# Tuning a minibinder against the DivIB POTRA domain

The target is the POTRA domain of the cell division protein DivIB from Bacillus cytotoxicus. The site in question spans a helix and a strand, both rich in charged residues, and the neighbouring loops.

Target sequence: SNIKKISVFGNHYMTDEQVMEKSGITYKTSYFRVTARQAEENLKKQIEIKSVDVKKRFPNKIDIHIEEY

Starting binder, 82 residues: DEEAERRLERLARRAEELIERVRRELPGELARELVGFLREERERPEEEAERPDFDADRKLGEFEQQLASVGRFIVREAARQQ

Predicted complex (target, then binder):
Amino acid sequence: SNIKKISVFGNHYMTDEQVMEKSGITYKTSYFRVTARQAEENLKKQIEIKSVDVKKRFPNKIDIHIEEY
Amino acid sequence: DEEAERRLERLARRAEELIERVRRELPGELARELVGFLREERERPEEEAERPDFDADRKLGEFEQQLASVGRFIVREAARQQ
């Protein structure tokens, strides 16, 4: 199933696109194959990111909430 | 606290019932993907309980909303198979 909307919140220095790229989530990614845990682990590797919470909003939306340093 | 654990248990049973319904009523590839989603969402409250900012009522409410959304999706998709 296709992702309809990826929303990024809390990014003041990183762009939405940078956050999405570092998470491993793109609009080409199948919604069901996205795991919130994996995306959070990917984002936590970024030195700019203090905390992260990825929420899948079934059936086709993803919210990425971060806190930058 | 004990109420949150009982609520989680009830929601987990609903998730298992939805998994069985998904396997019965939806095409195999979609069914496998949705079962994976339901299992992941089932685990999120327990995974997040270790976070210092954990709010059981909020997290369980989110889990319940996800289950309701899946239920509506199953009805819609099953109708399309007919």

Every structure and outcome here is computed, by predicting the complex and assessing its interface, and none is measured. Each step alters the best design so far, which I call the parent.

## The target's strand and helix

The first step is Gln66→Asn, in binder helix 3. The starting design has no reliable docked position, so Gln66 has no contacts to report. With this substitution, the binder may well bind far more avidly, going by the prediction, and it becomes the parent. Asn66 hydrogen bonds to the backbone of target Lys56 and Phe58. Asparagine is one methylene shorter than glutamine, which probably places its amide at the right distance with less flexibility to give up.

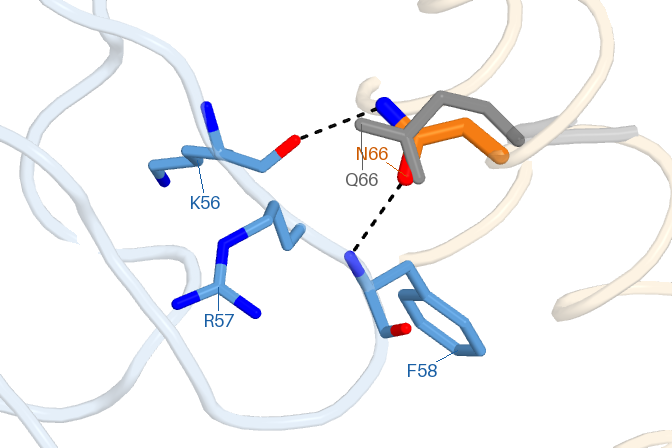
Gln66→Asn, with the old side chain gray, the new one orange, and target Lys56, Arg57 and Phe58 blue. These views use one predicted model apiece and draw its polar contacts as dashes; the discussion ignores those that don't recur across predictions.

Arg44→His, in helix 2, replaces an arginine that forms salt bridges with target Glu40 and Asp53 and hydrogen bonds to the backbone of target Val54. Predicted binding drops sharply. His44 rests against target Arg37 and hydrogen bonds to target Glu40, while salt bridges from binder Glu43, Arg51 and Glu62 disappear. Histidine is likely too short and too weakly charged to span the target's helix and strand.

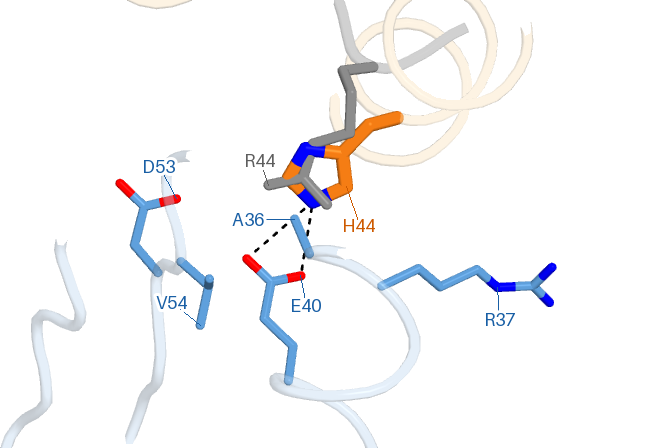
Arg44→His beside target Arg37, Glu40, Asp53 and Val54.

Glu43→Asp + Arg44→Glu changes that same arginine and its neighbour, which pairs with target Arg37. This leaves the modelled hold much looser than the parent's, with no dependable placement of the binder. An acid facing target Glu40 and Asp53 should be repelled, though shortening residue 43 could also contribute.

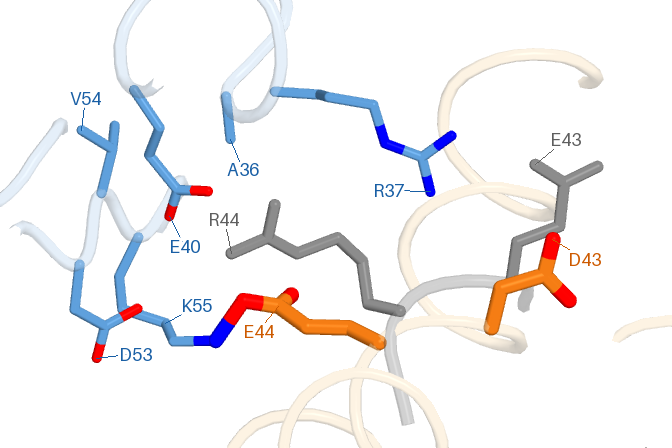
Glu43→Asp + Arg44→Glu near target Arg37, Glu40, Asp53 and Lys55.

## Around the target's loops

Glu40→Tyr + Ser69→Leu alters binder residues lying against target Thr35 and Phe58, respectively. Honestly, this mutant looks like a big step backward in the prediction. No convincing complex emerges. Both replacements are bulkier, so crowding at either spot is plausible.

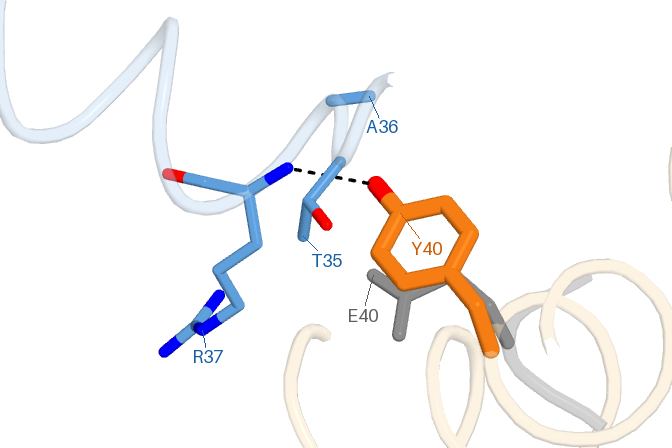
Binder Glu40→Tyr with target Thr35, Ala36 and Arg37.

In Glu33→Val + Phe73→Tyr, the outgoing glutamate touches target Phe32 and the phenylalanine touches target Phe58. The variant is predicted to lose a great deal of affinity. Both new residues keep those partners, but binder Phe37 comes off target Phe32, and binder Lys59 ends up near the like-charged target Lys55. These indirect shifts may explain the cost.

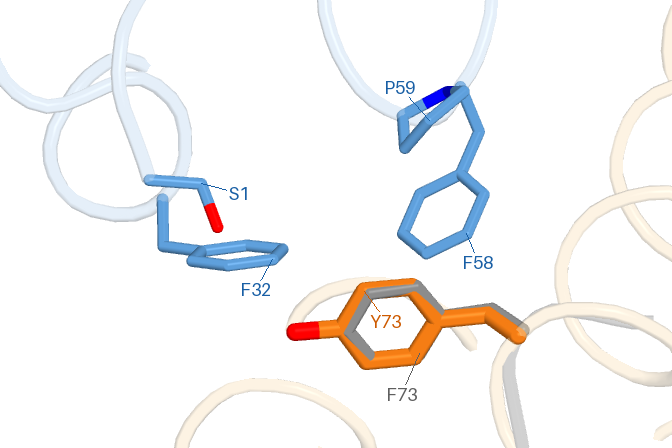
Phe73→Tyr with target Phe32, Phe58 and Pro59.

Phe73→Tyr + Val75→Pro combines the same substitution beside target Phe58 with one at a valine that makes no lasting target contact. The computed binding call is no real change, and the parent stays. Tyr73 still meets Phe58, and Pro75 stays out of the interface. Tyrosine thus seems tolerable, casting suspicion on Val33 in the previous step. Proline usually strains a helix, so I would not assume it is harmless to folding.

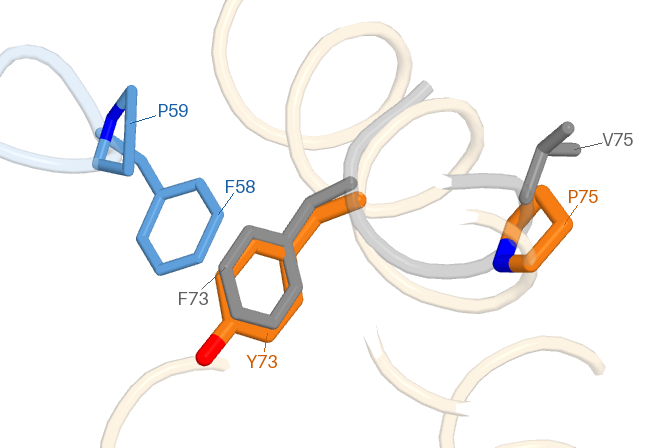
Phe73→Tyr + Val75→Pro, shown with target Phe58 and Pro59.

Ser69→Val changes only the serine that sits against target Phe58. With it, the binder may well bind far less avidly, as the prediction no longer settles on a complex. Valine and the earlier leucine are both larger and lack a hydroxyl, suggesting that this position needs something small or polar despite its aromatic neighbour.

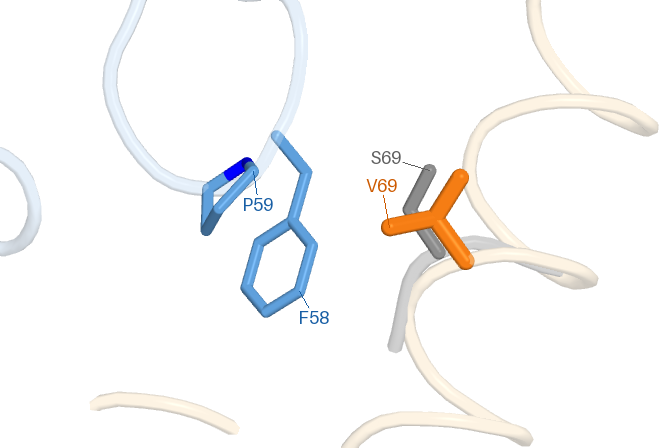
Ser69→Val next to target Phe58 and Pro59.

## The charged face and its borders

Glu47→Tyr + Asn66→Glu replaces a salt bridge partner of target Arg37 and the amide that binds the backbone of target Lys56 and Phe58. Modelled binding falls steeply. Tyr47 leans on Arg37, Glu66 only grazes Lys56 and Phe58, and binder Glu43 loses its salt bridge. A carboxylate cannot donate hydrogen bonds as an amide does, which makes Glu66 a reasonable suspect, although this pair cannot establish that.

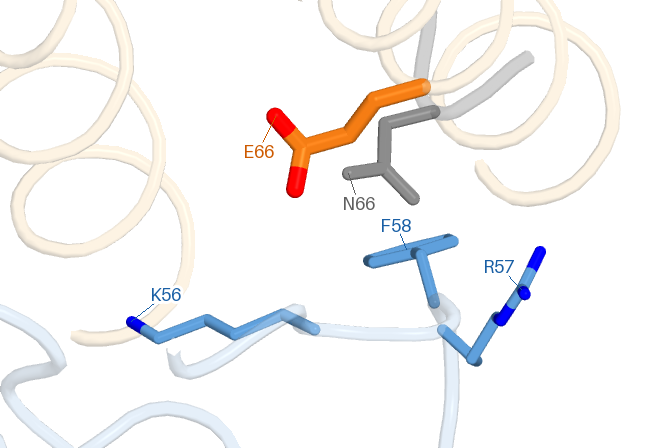
Asn66→Glu alongside target Lys56, Arg57 and Phe58.

Next is Glu33→Gln + Glu48→Lys. Binder Glu33 touches target Phe32, while Glu48 sits close to two other acids, target Glu40 and Asp53. The pair leaves the predicted hold tighter, and both substitutions carry forward. Gln33 keeps the Phe32 contact, and Lys48 forms salt bridges with both acids. Binder Arg44 gives up Asp53, and Arg51 trades target Glu40 for the backbone of target Val52. Turning repulsion into attraction is the likeliest explanation, though the substitutions arrive together.

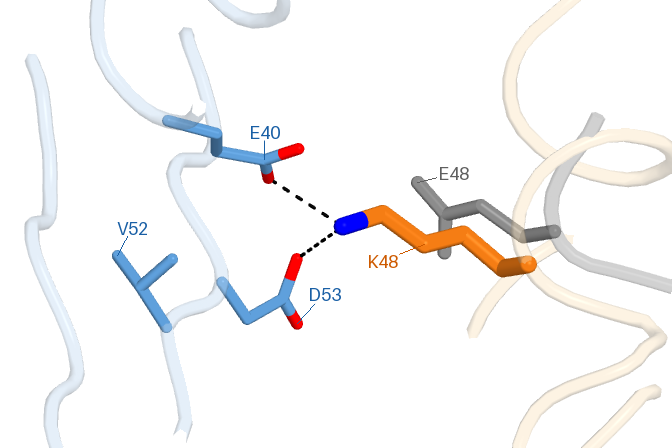
Glu48→Lys with target Glu40, Val52 and Asp53.

Lys48→Tyr swaps out the lysine now bridging those target acids. Honestly, the modelled mutant looks like a wash, so lysine stays. Tyr48 hydrogen bonds to both acids and lies against Asp53, while binder Arg51 regains its salt bridge to target Glu40. Apparently a neutral donor that reaches the acids can serve as well as a positive charge.

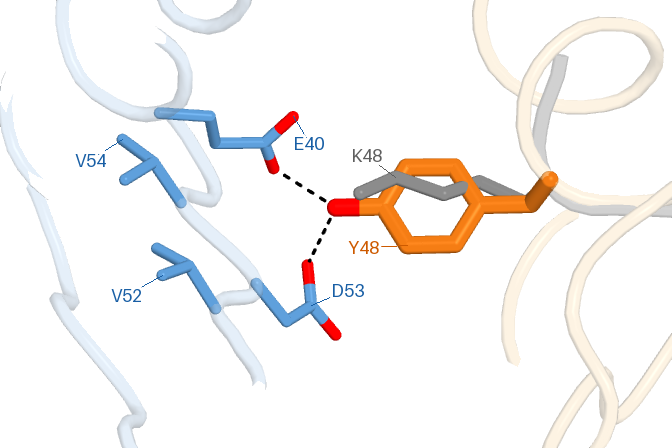
Lys48→Tyr with target Glu40, Val52, Asp53 and Val54.

Pro45→Asn + Phe73→Thr changes a proline with no persistent target contact and the ring resting on target Phe58. This variant is expected to lose affinity. Asn45 finds no steady partner and Thr73 still touches Phe58, but binder Ser69 no longer nestles against that ring, and Arg51 lets go of target Val52. Threonine may cover Phe58 less well, or removing proline may shift helix 2.

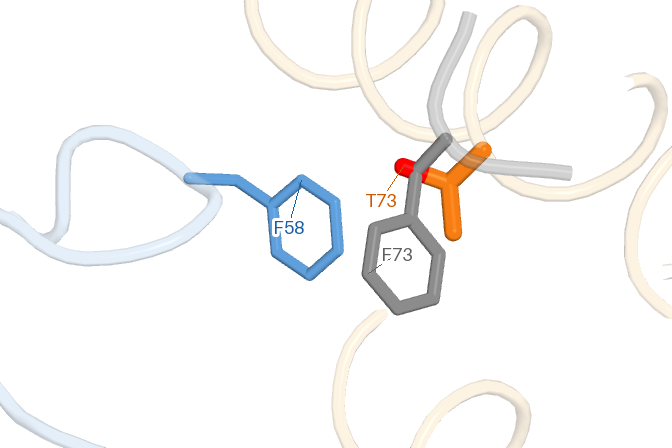
Phe73→Thr beside target Phe58.

Gln33→Glu + Glu62→Gln alters the glutamine on target Phe32 and a helix 3 glutamate that both lies along target Lys55 and pairs with its charge. The predicted call is essentially no change, and the parent stands. Glu33 touches Phe32, Gln62 keeps the packing without the salt bridge, and binder Glu40 picks up a salt bridge to target Arg37. The charge at 62 looks dispensable, unless that new pairing compensates.

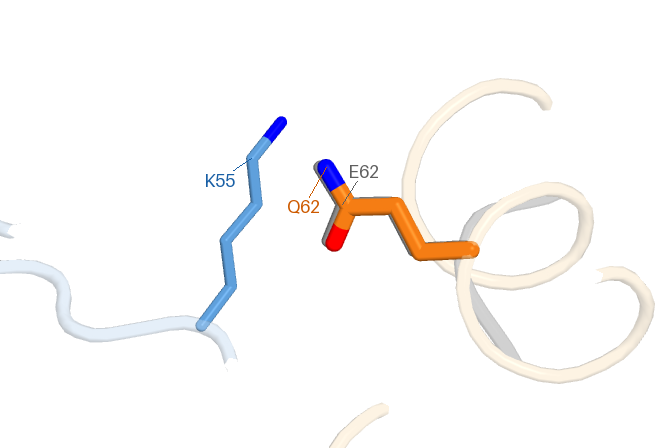
Glu62→Gln next to target Lys55.

In Glu40→Asp + Glu47→Tyr, the binder's outgoing Glu40 touches target Thr35 and hydrogen bonds to the backbone of target Ala36 and Arg37, while Glu47 pairs with Arg37. With these substitutions, the binder is predicted to bind more avidly, and both join the parent. Asp40 keeps only the Thr35 contact, and Tyr47 lies against Arg37 and hydrogen bonds to its backbone. Binder Arg44 moves from target Glu40 to Asp53 and settles against target Lys55. Aromatic rings often sit well on arginine, but either substitution could drive the gain. Tyr47 fitting here also suggests that Glu66 was the trouble in their earlier pairing.

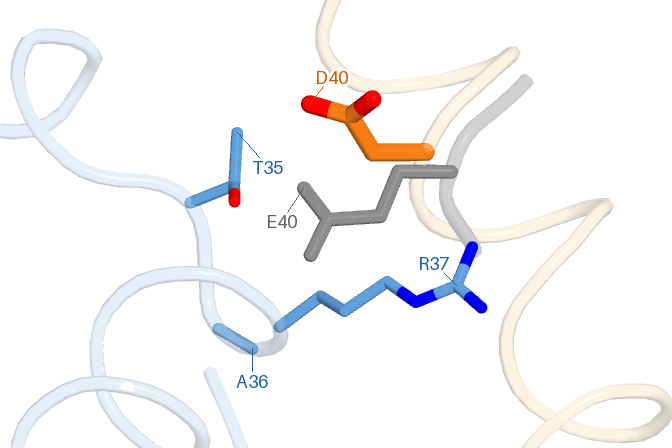
Binder Glu40→Asp near target Thr35, Ala36 and Arg37.

## Across binder helices 2 and 3

Tyr47→His + Asn66→Trp replaces side chains that hydrogen bond to the target's backbone, the first at Arg37 and the second at Lys56 and Phe58. Computed binding drops heavily, and the binder's position becomes uncertain. Tryptophan probably cannot fit where asparagine does, and histidine may lack tyrosine's reach.

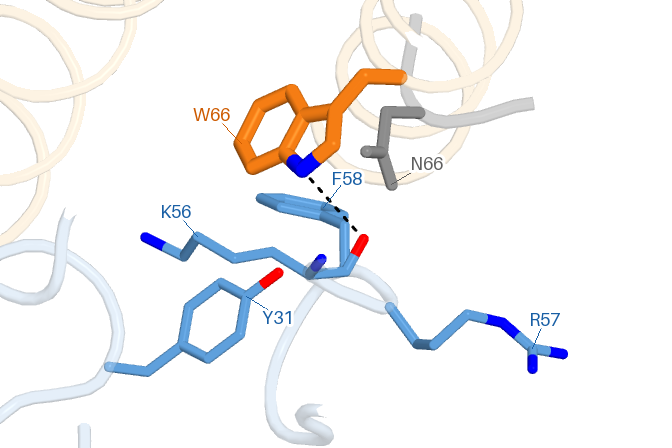
Asn66→Trp with target Tyr31, Lys56, Arg57 and Phe58.

Tyr47→Glu + Lys48→Leu exchanges the ring on target Arg37 and the lysine paired with target Glu40 and Asp53. This leaves the predicted hold far looser. Glu47 hardly reaches Arg37, Leu48 has no stable partner, and binder Asp40 leaves target Thr35. Leucine offers the acids neither charge nor hydrogen bonds, and weakening adjacent contacts together likely compounds the damage.

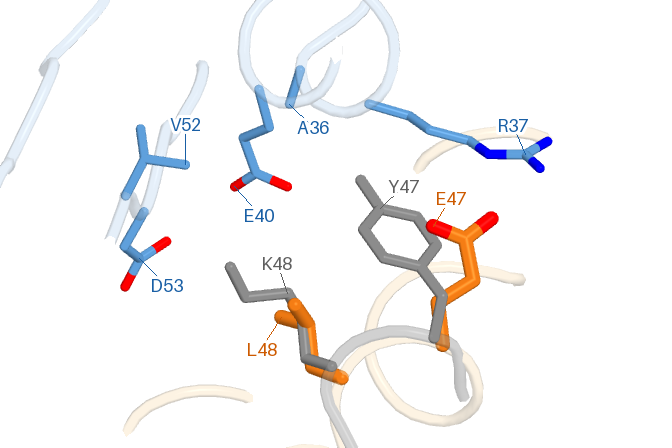
Tyr47→Glu + Lys48→Leu near target Arg37, Glu40 and Asp53.

Phe37→Met + Val70→Asp changes a binder ring touching target Phe32, Lys56 and Phe58, and a valine that also touches Phe58. Frankly, the mutant looks like a major setback in the prediction, with no trustworthy docking. Burying aspartate against a phenyl ring should be costly, and methionine may not replace the broad aromatic surface.

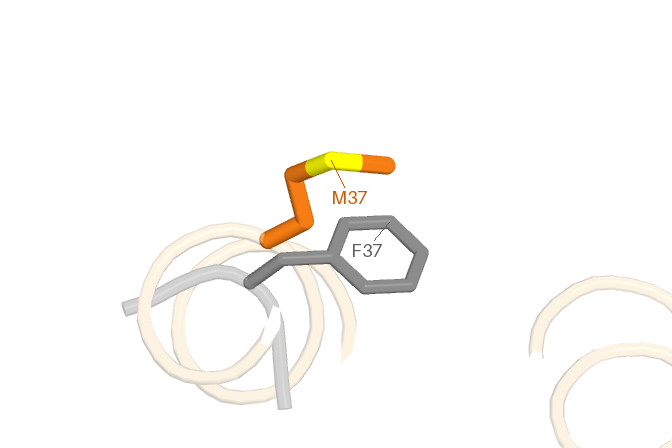
Phe37→Met, with the old binder overlaid on the new pose and no target residue near enough to draw.

Gln33→Glu + Arg80→Lys involves the glutamine on target Phe32 and a helix 3 arginine with no regular target partner. The variant is expected to keep about the parent's affinity and is not adopted. Glu33 still touches Phe32, and Lys80 stays unengaged. Binder Leu34 slips off Phe32 and Tyr47 loses its backbone hydrogen bond, at little apparent cost. Glutamate again seems as good as glutamine at 33, which points to Lys48 as the source of their earlier joint gain.

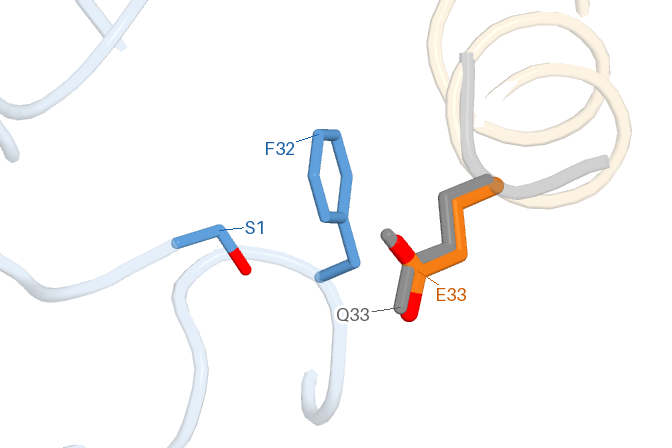
Gln33→Glu with target Ser1 and Phe32.

Lys48→Arg + Glu62→Asn replaces the lysine bridging target Glu40 and Asp53, and the glutamate that pairs with target Lys55 close to Asp53. The computed binding call is a large loss. Arg48 holds no steady contact, and Asn62 instead hydrogen bonds to the backbone of target Lys56. Binder Asp40 leaves target Thr35, Arg44 leaves Lys55, and Tyr47 loses its backbone bond. Positive charge at 48 apparently does not guarantee the right geometry, though the shorter residue at 62 could equally cause the rearrangement.

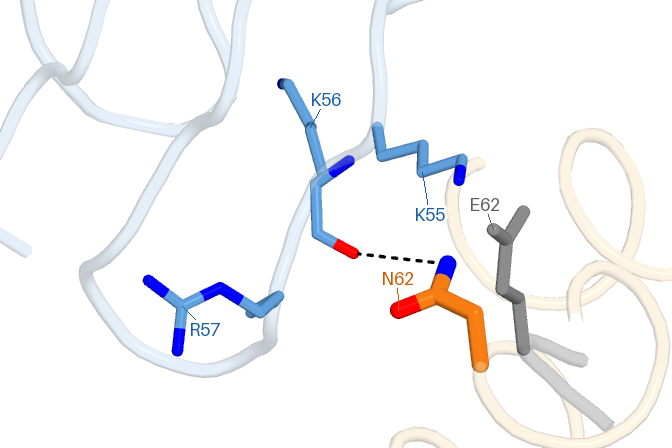
Glu62→Asn beside target Lys55, Lys56 and Arg57.

## The interface as a whole

The best design carries Glu33→Gln + Glu40→Asp + Glu47→Tyr + Glu48→Lys + Gln66→Asn. It is predicted to bind far better than the start, with a confidently modelled interface.

Its sequence: DEEAERRLERLARRAEELIERVRRELPGELARQLVGFLRDERERPEYKAERPDFDADRKLGEFEQNLASVGRFIVREAARQQ

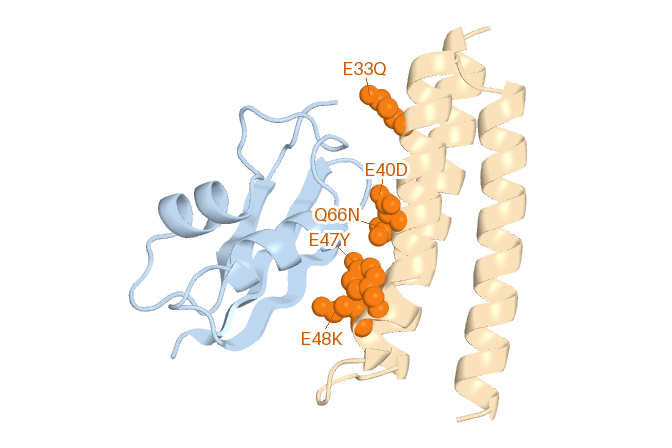
The whole complex, with the target pale blue, the binder pale orange and side chains that differ from the start as orange spheres.

The predictions favor a short amide, asparagine, at binder position 66 to engage the backbone of target Lys56 and Phe58. Facing target Glu40 and Asp53, they favor arginine at 44 and a donor that reaches the acids, lysine or tyrosine, at 48. Binder Asp40 and Tyr47 together suit target Thr35 and Arg37, while binder Arg51, Lys59 and Glu62 line the target's strand. Target Phe32 and Phe58 appear to want nonpolar cover, supplied by binder Leu34, Phe37, Val70 and an aromatic ring at 73, with a small serine at 69.

The clearest things to avoid, going by single substitutions, are histidine at 44, valine at 69 and glutamine at 66. Less directly, the predictions for pairs argue against acids at 44, 48 or 70, valine at 33, leucine or arginine at 48, and an acidic or bulky residue at 66.